Shaping a minibinder for a lactoylglutathione lyase family enzyme

The surface this binder covers is built from helices, strands and loops, with a hydrophobic patch bordered by charged side chains. It belongs to a catechol 2,3-dioxygenase-like lactoylglutathione lyase family enzyme from Flavobacteriaceae.

Target sequence: MKKLLIILIAFLGYNCSAQTNNFSFNKDHDALLVKDLSRSAKFYSEVLGLEEIDNGGLAASIRWFQLKDSVQIHLIESEETPATHKGVHMSLNTSELDKFMKFLQAQNIAFENWSGESNTTNTRPDGVKQIYLQDPDGYWIEINDNIL

Starting minibinder, 69 residues: SRELSDAEREILALADEAAQSGDLAEQARLLEAAVRVARDSDDSDVSRELESEWMSAYWDAVFEKRDQQ

Predicted complex (target, then binder):
């Protein structure tokens, strides 16, 4: 009786819900087509402070950068880049939004809020403060103080 | 794409002169002005091309200044 009960509990545990419609994903990277690889690499390393990493043995026209959470940004040199729009942007959070804004102002780098007001934030309905700037290809980047 | 207006052509000629003299900050300011003029038109293709040139010149000017500090 005790051996049979243990086997039954083990089978019931193995038959516990499999949610095939509940896939688990993590963000791996974003890839950006860029017209000038050196200019863009300088932006992502010197303005955003991202660490450049090994590009996995790919061509020299591809350079990789890493966020603190292991998510990567891949720069791919191309003569063809898409049209940009502020409504299509990546978003990065930081606990240092005020420091970053002061850095941008000291470097005379333009940034704005969502409505286009220069050198200031707006606050989302959820209480998150945010700014927007453009990289060398005009891609929009949101920087916010959200805590994930 | 459409033909450039006289205003757009004049501003772009001045931007080219600034670039030839090595004045990257002035080139970027003039390209921004050309973008603003083009945005007032009905032809979004011209404004998108000028915006790309403006962004390149803008960041070249920013990095030149930072590298000299």
């Amino acid at each position: 009786m005790k051996k049979l009960l243990i086997i039954l509990i083990a089978f019931l545990g193995y038959n516990c819900s499999a949610q095939t419609n509940n896939f688990s994903f993590n963000k791996d990277h974003d890839a950006l087509l860029v017209k000038d690889l050196s200019r863009s690499a300088k932006f992502y390393s010197e303005v955003l402070g991202l660490e450049e990493i090994d590009n996995g043995g790919l061509a020299a026209s591809i350079r990789w950068f890493q966020l603190k959470d292991s998510v990567q940004i891949h720069l791919i040199e191309s003569e063809e880049t898409p049209a940009t729009h502020k409504g299509v942007h990546m978003s990065l959070n930081t606990s240092e939004l005020d420091k970053f804004m002061k850095f941008l102002q000291a470097q005379n780098i333009a940034f704005e809020n969502w409505s286009g007001e220069s050198n200031t934030t707006n606050t989302r309905p959820d209480g998150v403060k945010q700014i927007y700037l453009q990289d060398p290809d005009g891609y929009w980047i949101e920087i916010n103080d959200n805590i994930l | 794409s459409r033909e450039l207006s006289d205003a757009e052509r004049e501003i772009l000629a001045l931007a080219d002169e600034a670039a030839q003299s090595g004045d990257l900050a002035e080139q970027a300011r003039l390209l921004e002005a050309a973008v603003r003029v083009a945005r007032d038109s009905d032809d979004s293709d011209v404004s998108r091309e000028l915006e790309s040139e403006w962004m390149s010149a803008y960041w070249d000017a920013v990095f030149e200044k930072r590298d000299q500090q």

All structures and binding changes here are computed predictions, not measurements. Each step makes replacements in the current lead, the best binder so far, and is judged against it.

At the start, on binder helix 3, R48 rests against target A83 and D60 forms a salt bridge with target R39. Would R48W and D60Q leave binding unaffected?

Prediction: No, binding drops sharply. The variant cannot be placed reliably, so its contacts are unknown. Losing the charge pair may contribute.

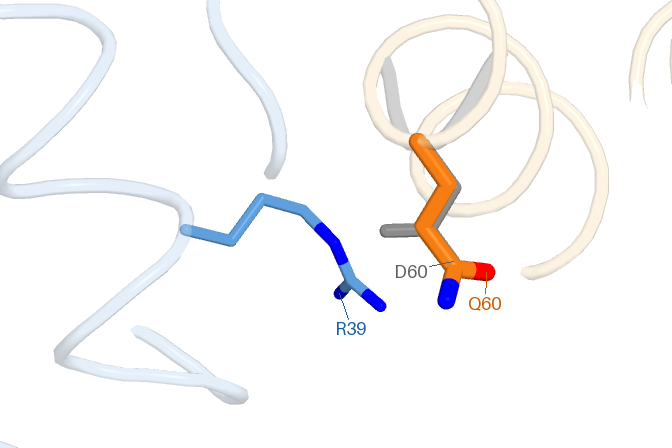
D60Q near target R39, overlaid on the earlier pose, with the old side chain gray, the new orange and target residues blue. Throughout, dashed lines are the polar contacts of just the one model drawn; the text counts only contacts that most of the models share.

On the same helix, M55 touches target Q134 and G138, and S56 hydrogen-bonds to target R39. Do M55W and S56D improve binding?

Prediction: No, binding weakens. W55 keeps those neighbours and D56 pairs with target K35 and R39, but binder W59 loses its hold on target V47 and the Q134 backbone, perhaps through crowding.

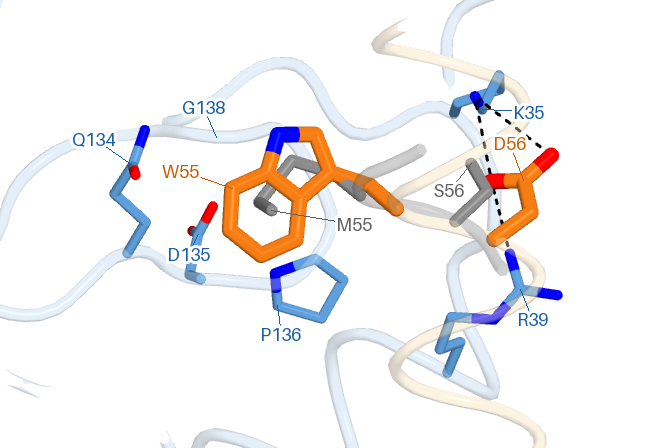
M55W and S56D with target K35, R39, Q134 and G138.

Nearby, binder E51 has no steady partner, while S52 hydrogen-bonds to target K35. Do E51R and S52Y reduce binding?

Prediction: No, binding rises greatly, and this becomes the current lead. Y52 lies against target K35 and D137, while R51 stays free. Helix 2 also engages: binder E32 meets target A110, and binder R36 and R39 pair with target E112. The broader interface probably explains the gain.

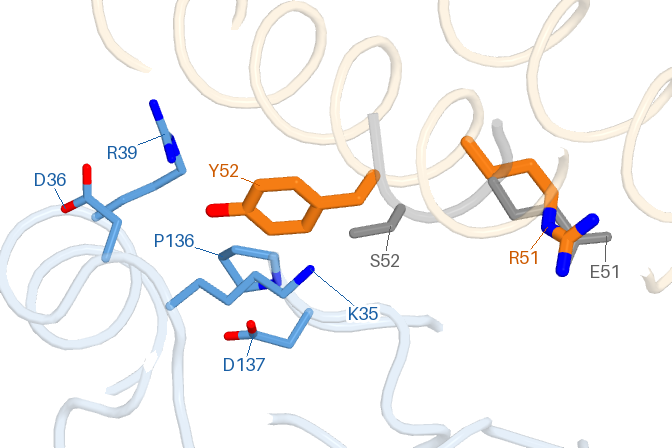
S52Y and E51R with target K35, R39 and D137.

Binder R39 now contacts target E112, Q134 and W140, and M55 touches target Q134 and P136. Is binding unchanged by R39P and M55E?

Prediction: No, it falls steeply. P39 loses those partners, E55 only grazes the target, and other helix 2 contacts disappear. Proline may distort the helix, and glutamate may be repelled by target D137.

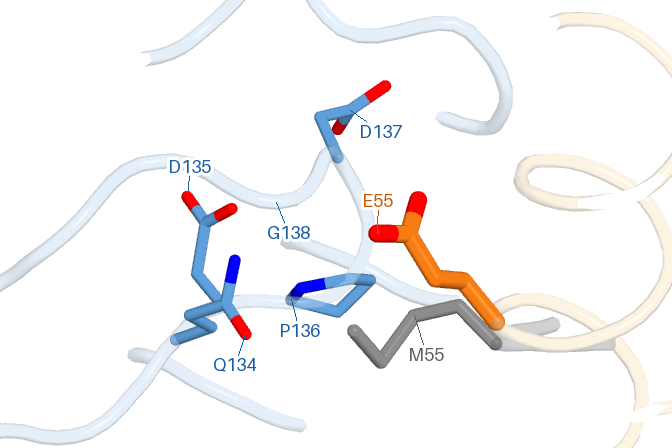
M55E with target Q134, P136 and D137.

Binder Y52 leans on target K35 and D137, while W59 nestles among target R39, F43, V47, I109, D135 and P136. Do Y52S and W59Y strengthen binding?

Prediction: No, binding is far worse, with no dependable bound arrangement. Shrinking both aromatics at once may remove too much packing.

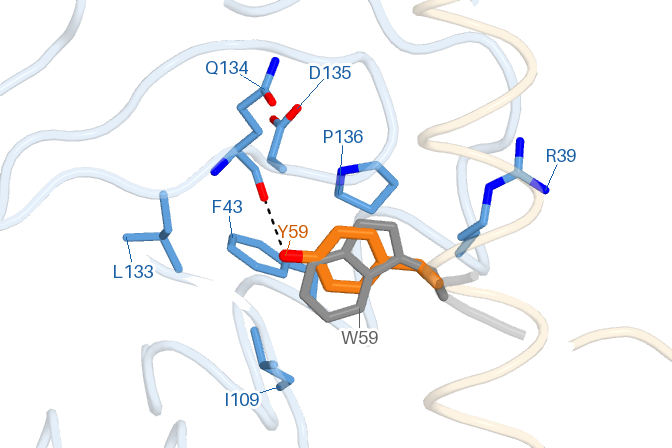
W59Y with target R39, F43, I109 and P136.

E32 on binder helix 2 touches target A110, and L65's site, still K65 here, brushes target N108 from helix 3. Do E32H and K65L weaken binding?

Prediction: No, binding increases, and both join the current lead. H32 keeps the A110 contact and L65 settles against N108. Leucine may fit this edge more snugly, though either replacement could be responsible.

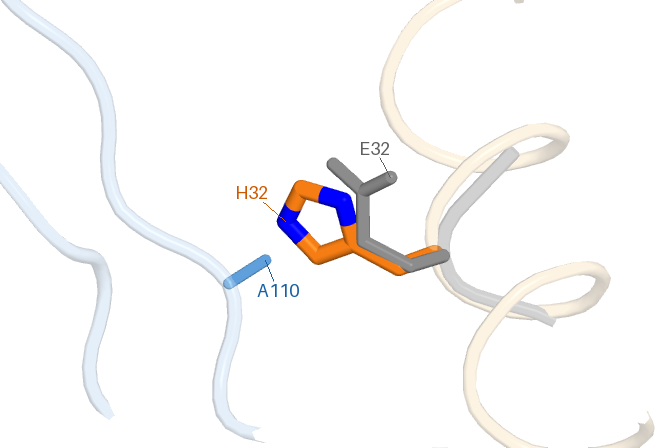
E32H beside target A110.

Binder R39 still pairs with target E112, and W59 covers the hydrophobic patch. Would R39N and W59Y leave binding as it is?

Prediction: No, binding drops. The short, neutral N39 loses the salt bridge, a plausible cost. Y59 gives up target V47 and I109 but hydrogen-bonds to the Q134 backbone.

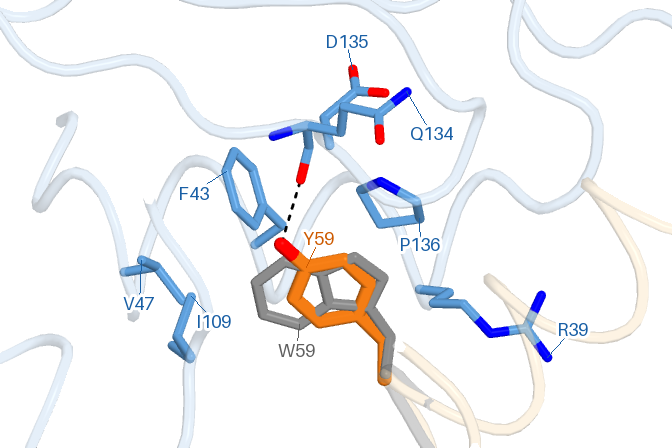
W59Y with target F43, V47, I109 and Q134.

On binder helix 3, D45 has no lasting contact and M55 rests on target Q134 and P136. Do D45E and M55N improve binding?

Prediction: No, they are roughly neutral and are not kept. E45 stays free, while N55 hydrogen-bonds to the backbone of target D135 and P136, apparently compensating for lost packing.

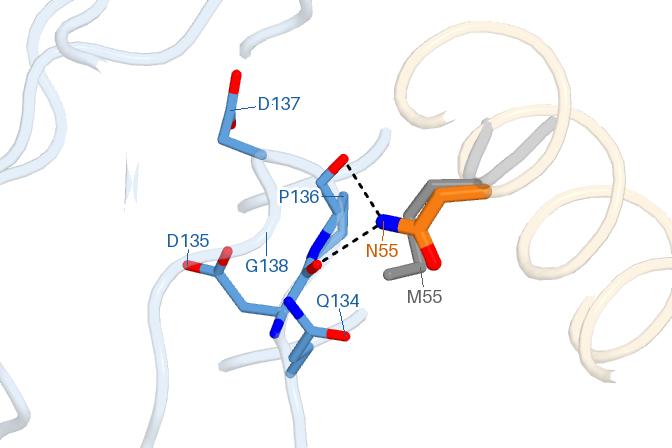
M55N with target Q134, D135 and P136.

Neither A19 on binder helix 1 nor W54 on helix 3 steadily touches the target. Do A19E and W54A reduce binding?

Prediction: No, binding holds, and the lead stays. Binder Y52 slips off target D137, but both new residues remain out of contact, which probably explains the tolerance.

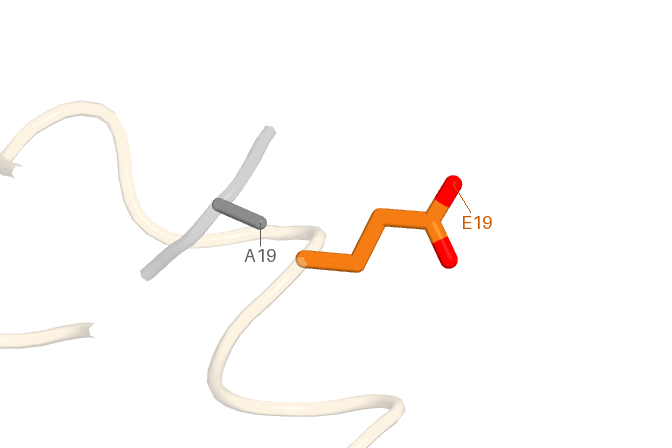
A19E, with no target residue close enough to draw.

Binder M55 and W59 both press on target P136, with W59 also reaching V47. Is binding unaffected by M55N and W59Y?

Prediction: Yes, essentially, and neither is kept. N55 bonds to the target backbone at D135 and P136, and Y59 at Q134. Y59 loses target R39 and V47 but retains F43 and I109, so a smaller ring seems adequate in this pairing.

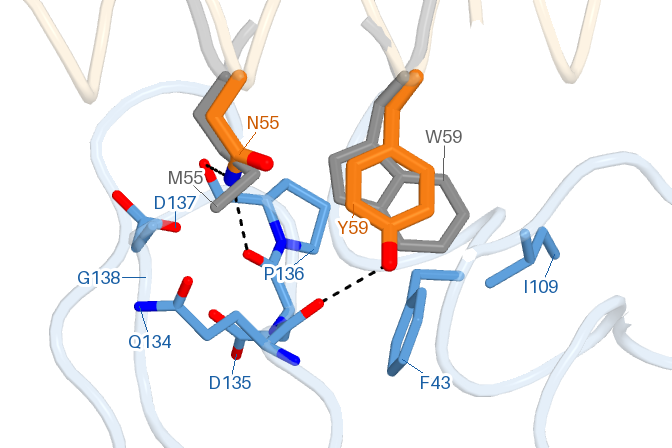
W59Y and M55N with target F43, I109, Q134, D135 and P136.

A25 on binder helix 2 skims target N108, and Y58 on helix 3 hydrogen-bonds to the target A110 backbone. Do A25Q and Y58Q help binding?

Prediction: No, it becomes much weaker. Q25 gains a hydrogen bond to N108, but Q58 loses contact, suggesting that tyrosine's reach matters.

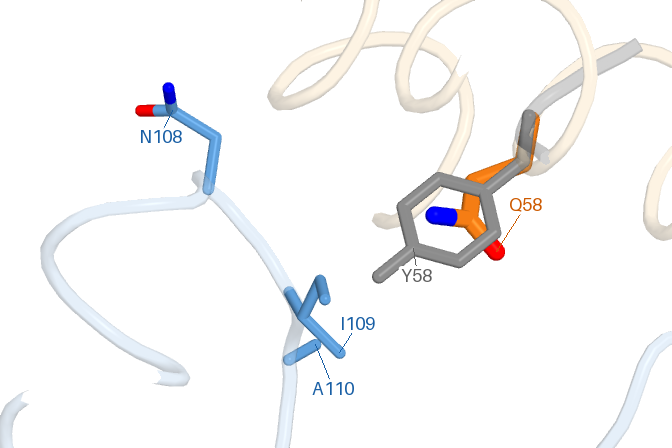
Y58Q with target N108, I109 and A110.

In the current lead, Y52 touches target K35 and D137 and hydrogen-bonds to target R39, while L65 meets target N108. Do Y52S and L65Y reduce binding?

Prediction: Yes, they do. S52 offers only a hydrogen bond to K35, and Y65 makes glancing contacts. Poorer packing at either site could be responsible.

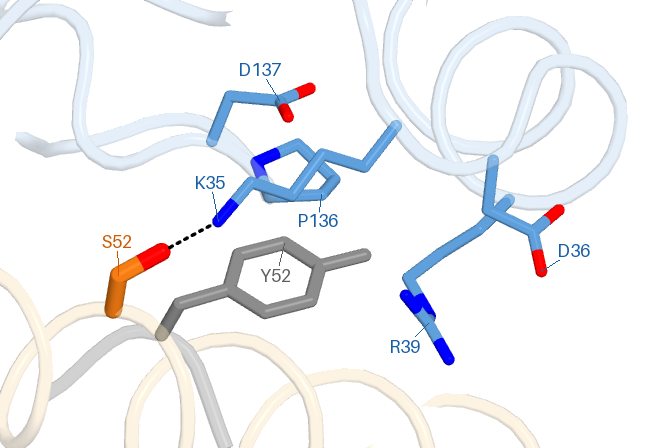
Y52S with target K35, R39 and D137.

Binder M55 sits against target Q134 and P136, while S56 hardly reaches target R39 and P136. Would M55N and S56A leave binding unchanged?

Prediction: Yes, more or less, so the lead stands. N55 again finds the target backbone, and A56 touches target R39. The serine hydroxyl appears dispensable.

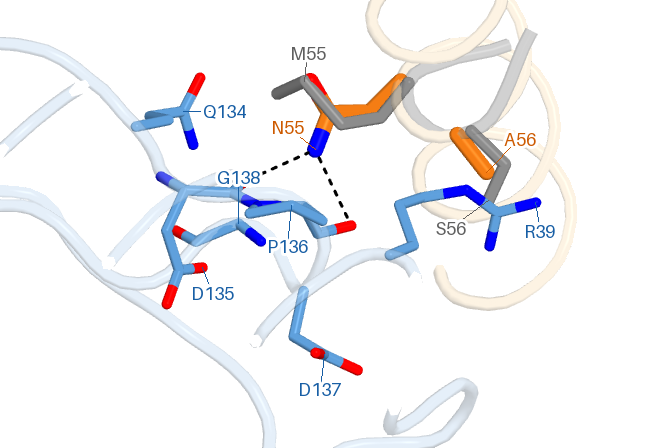
M55N and S56A with target R39, D135 and P136.

Binder S56 grazes target R39, and Y58 bonds to the target A110 backbone. Do S56Y and Y58I improve binding?

Prediction: No, it is far worse. Y56 lies against target R39, but I58 has no steady partner. Losing the Y58 bond is again a likely cost, though bulk at 56 may also disturb its neighbours.

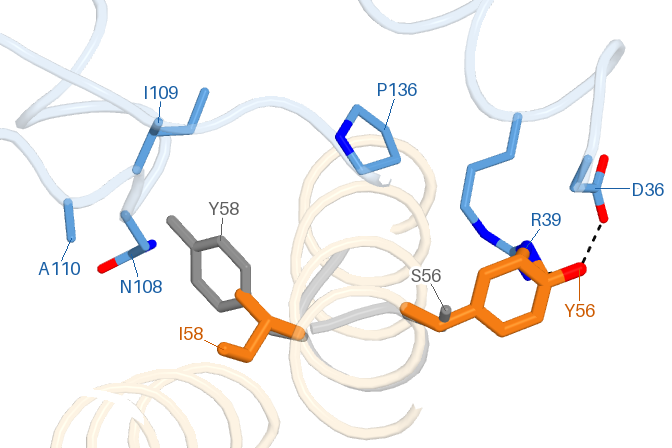
S56Y and Y58I with target R39, A110 and P136.

On binder helix 3, D60 pairs with target R39, and R66 pairs with target E46 while contacting Q107. Do D60P and R66Q weaken binding?

Prediction: Yes, severely. P60 still touches target R39 and Q66 holds Q107, but both salt bridges vanish. Proline may also bend the helix.

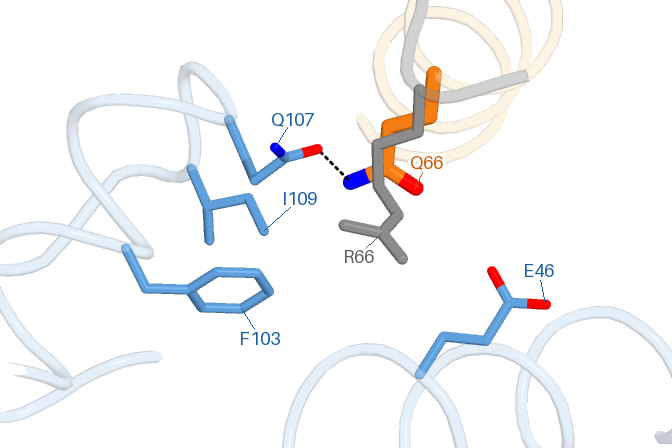
R66Q with target E46 and Q107.

Binder F63 lies on target K42, F43 and V47, a turn from R66 and its bridge to target E46. Is binding unaffected by F63R and R66E?

Prediction: No, it drops greatly. R63 pairs with E46 but abandons F43 and V47, while E66 faces E46's like charge. Lost hydrophobic packing and repulsion probably both hurt.

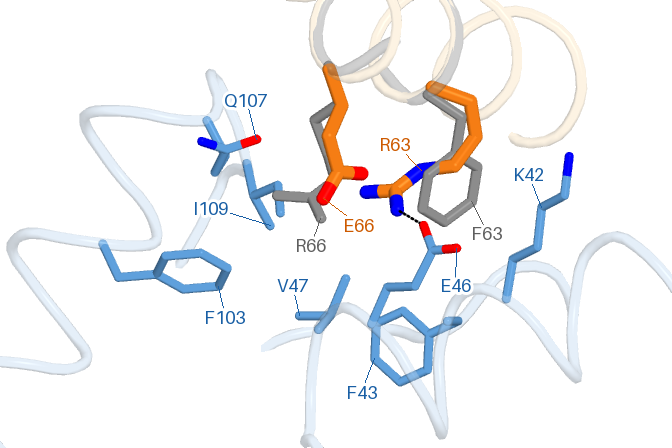
F63R and R66E with target K42, F43, E46 and V47.

Binder Y52 and D60 both hold target R39, by hydrogen bond and salt bridge respectively. Do Y52Q and D60Y strengthen binding?

Prediction: No, it falls sharply. Both new side chains only brush the target, suggesting that this basic region prefers the ring at 52 and the acid at 60.

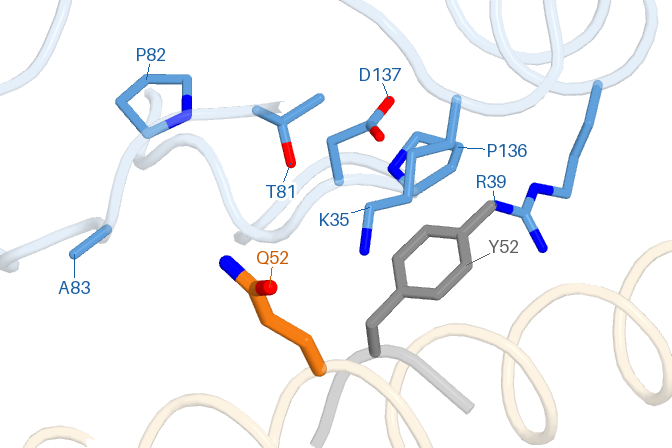
Y52Q with target K35, R39 and D137.

Binder R48 touches target A83, and M55 touches target Q134 and P136. Do R48W and M55Q reduce binding?

Prediction: Yes, binding declines. W48 spreads over target P82, A83 and T84, and Q55 bonds to the D135 backbone. Losses elsewhere may outweigh this: binder R39 loses its bond to target Q134, and W59 leaves target V47.

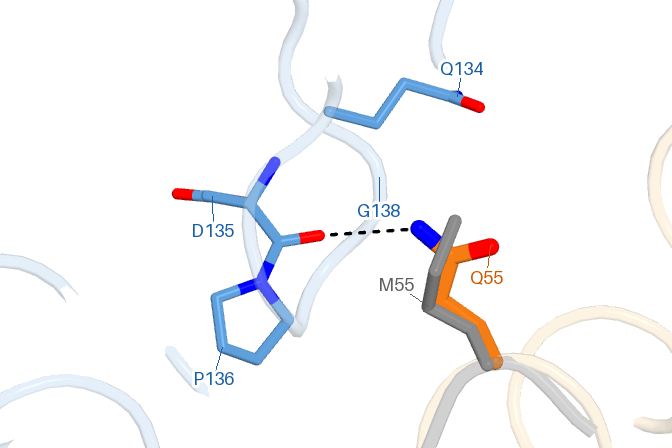
M55Q with target Q134, D135 and P136.

The best design carries E32H, E51R, S52Y and K65L. It has a confidently modelled interface and is predicted to bind far better than the start.

Final sequence: SRELSDAEREILALADEAAQSGDLAEQARLLHAAVRVARDSDDSDVSRELRYEWMSAYWDAVFELRDQQ

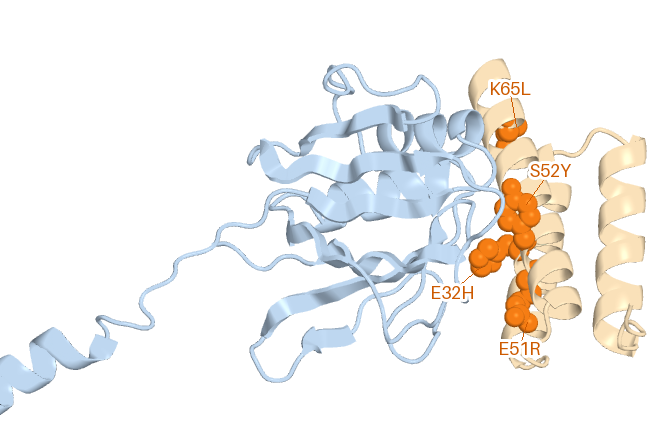
The final complex, with the target pale blue, the binder pale orange and side chains that differ from the start as orange spheres.

The predictions favor an aromatic face on binder helix 3: Y52 against target K35 and D137, Y58 reaching the target A110 backbone, and W59 and F63 over target F43 and V47. Around it they favor complementary charges, with binder D60 facing target R39, binder R66 facing target E46, and binder R36 and R39 facing target E112. Binder H32 and L65 are favored as a pair.

Binder position 55 accepts methionine or asparagine, and alongside that asparagine, 56 accepts alanine or 59 accepts tyrosine. Since replacements come in pairs, individual blame is uncertain, but the predictions argue against prolines in the contacting helices, acids near target E46 or D137, tryptophan at binder 48, and removing the interface's aromatic rings.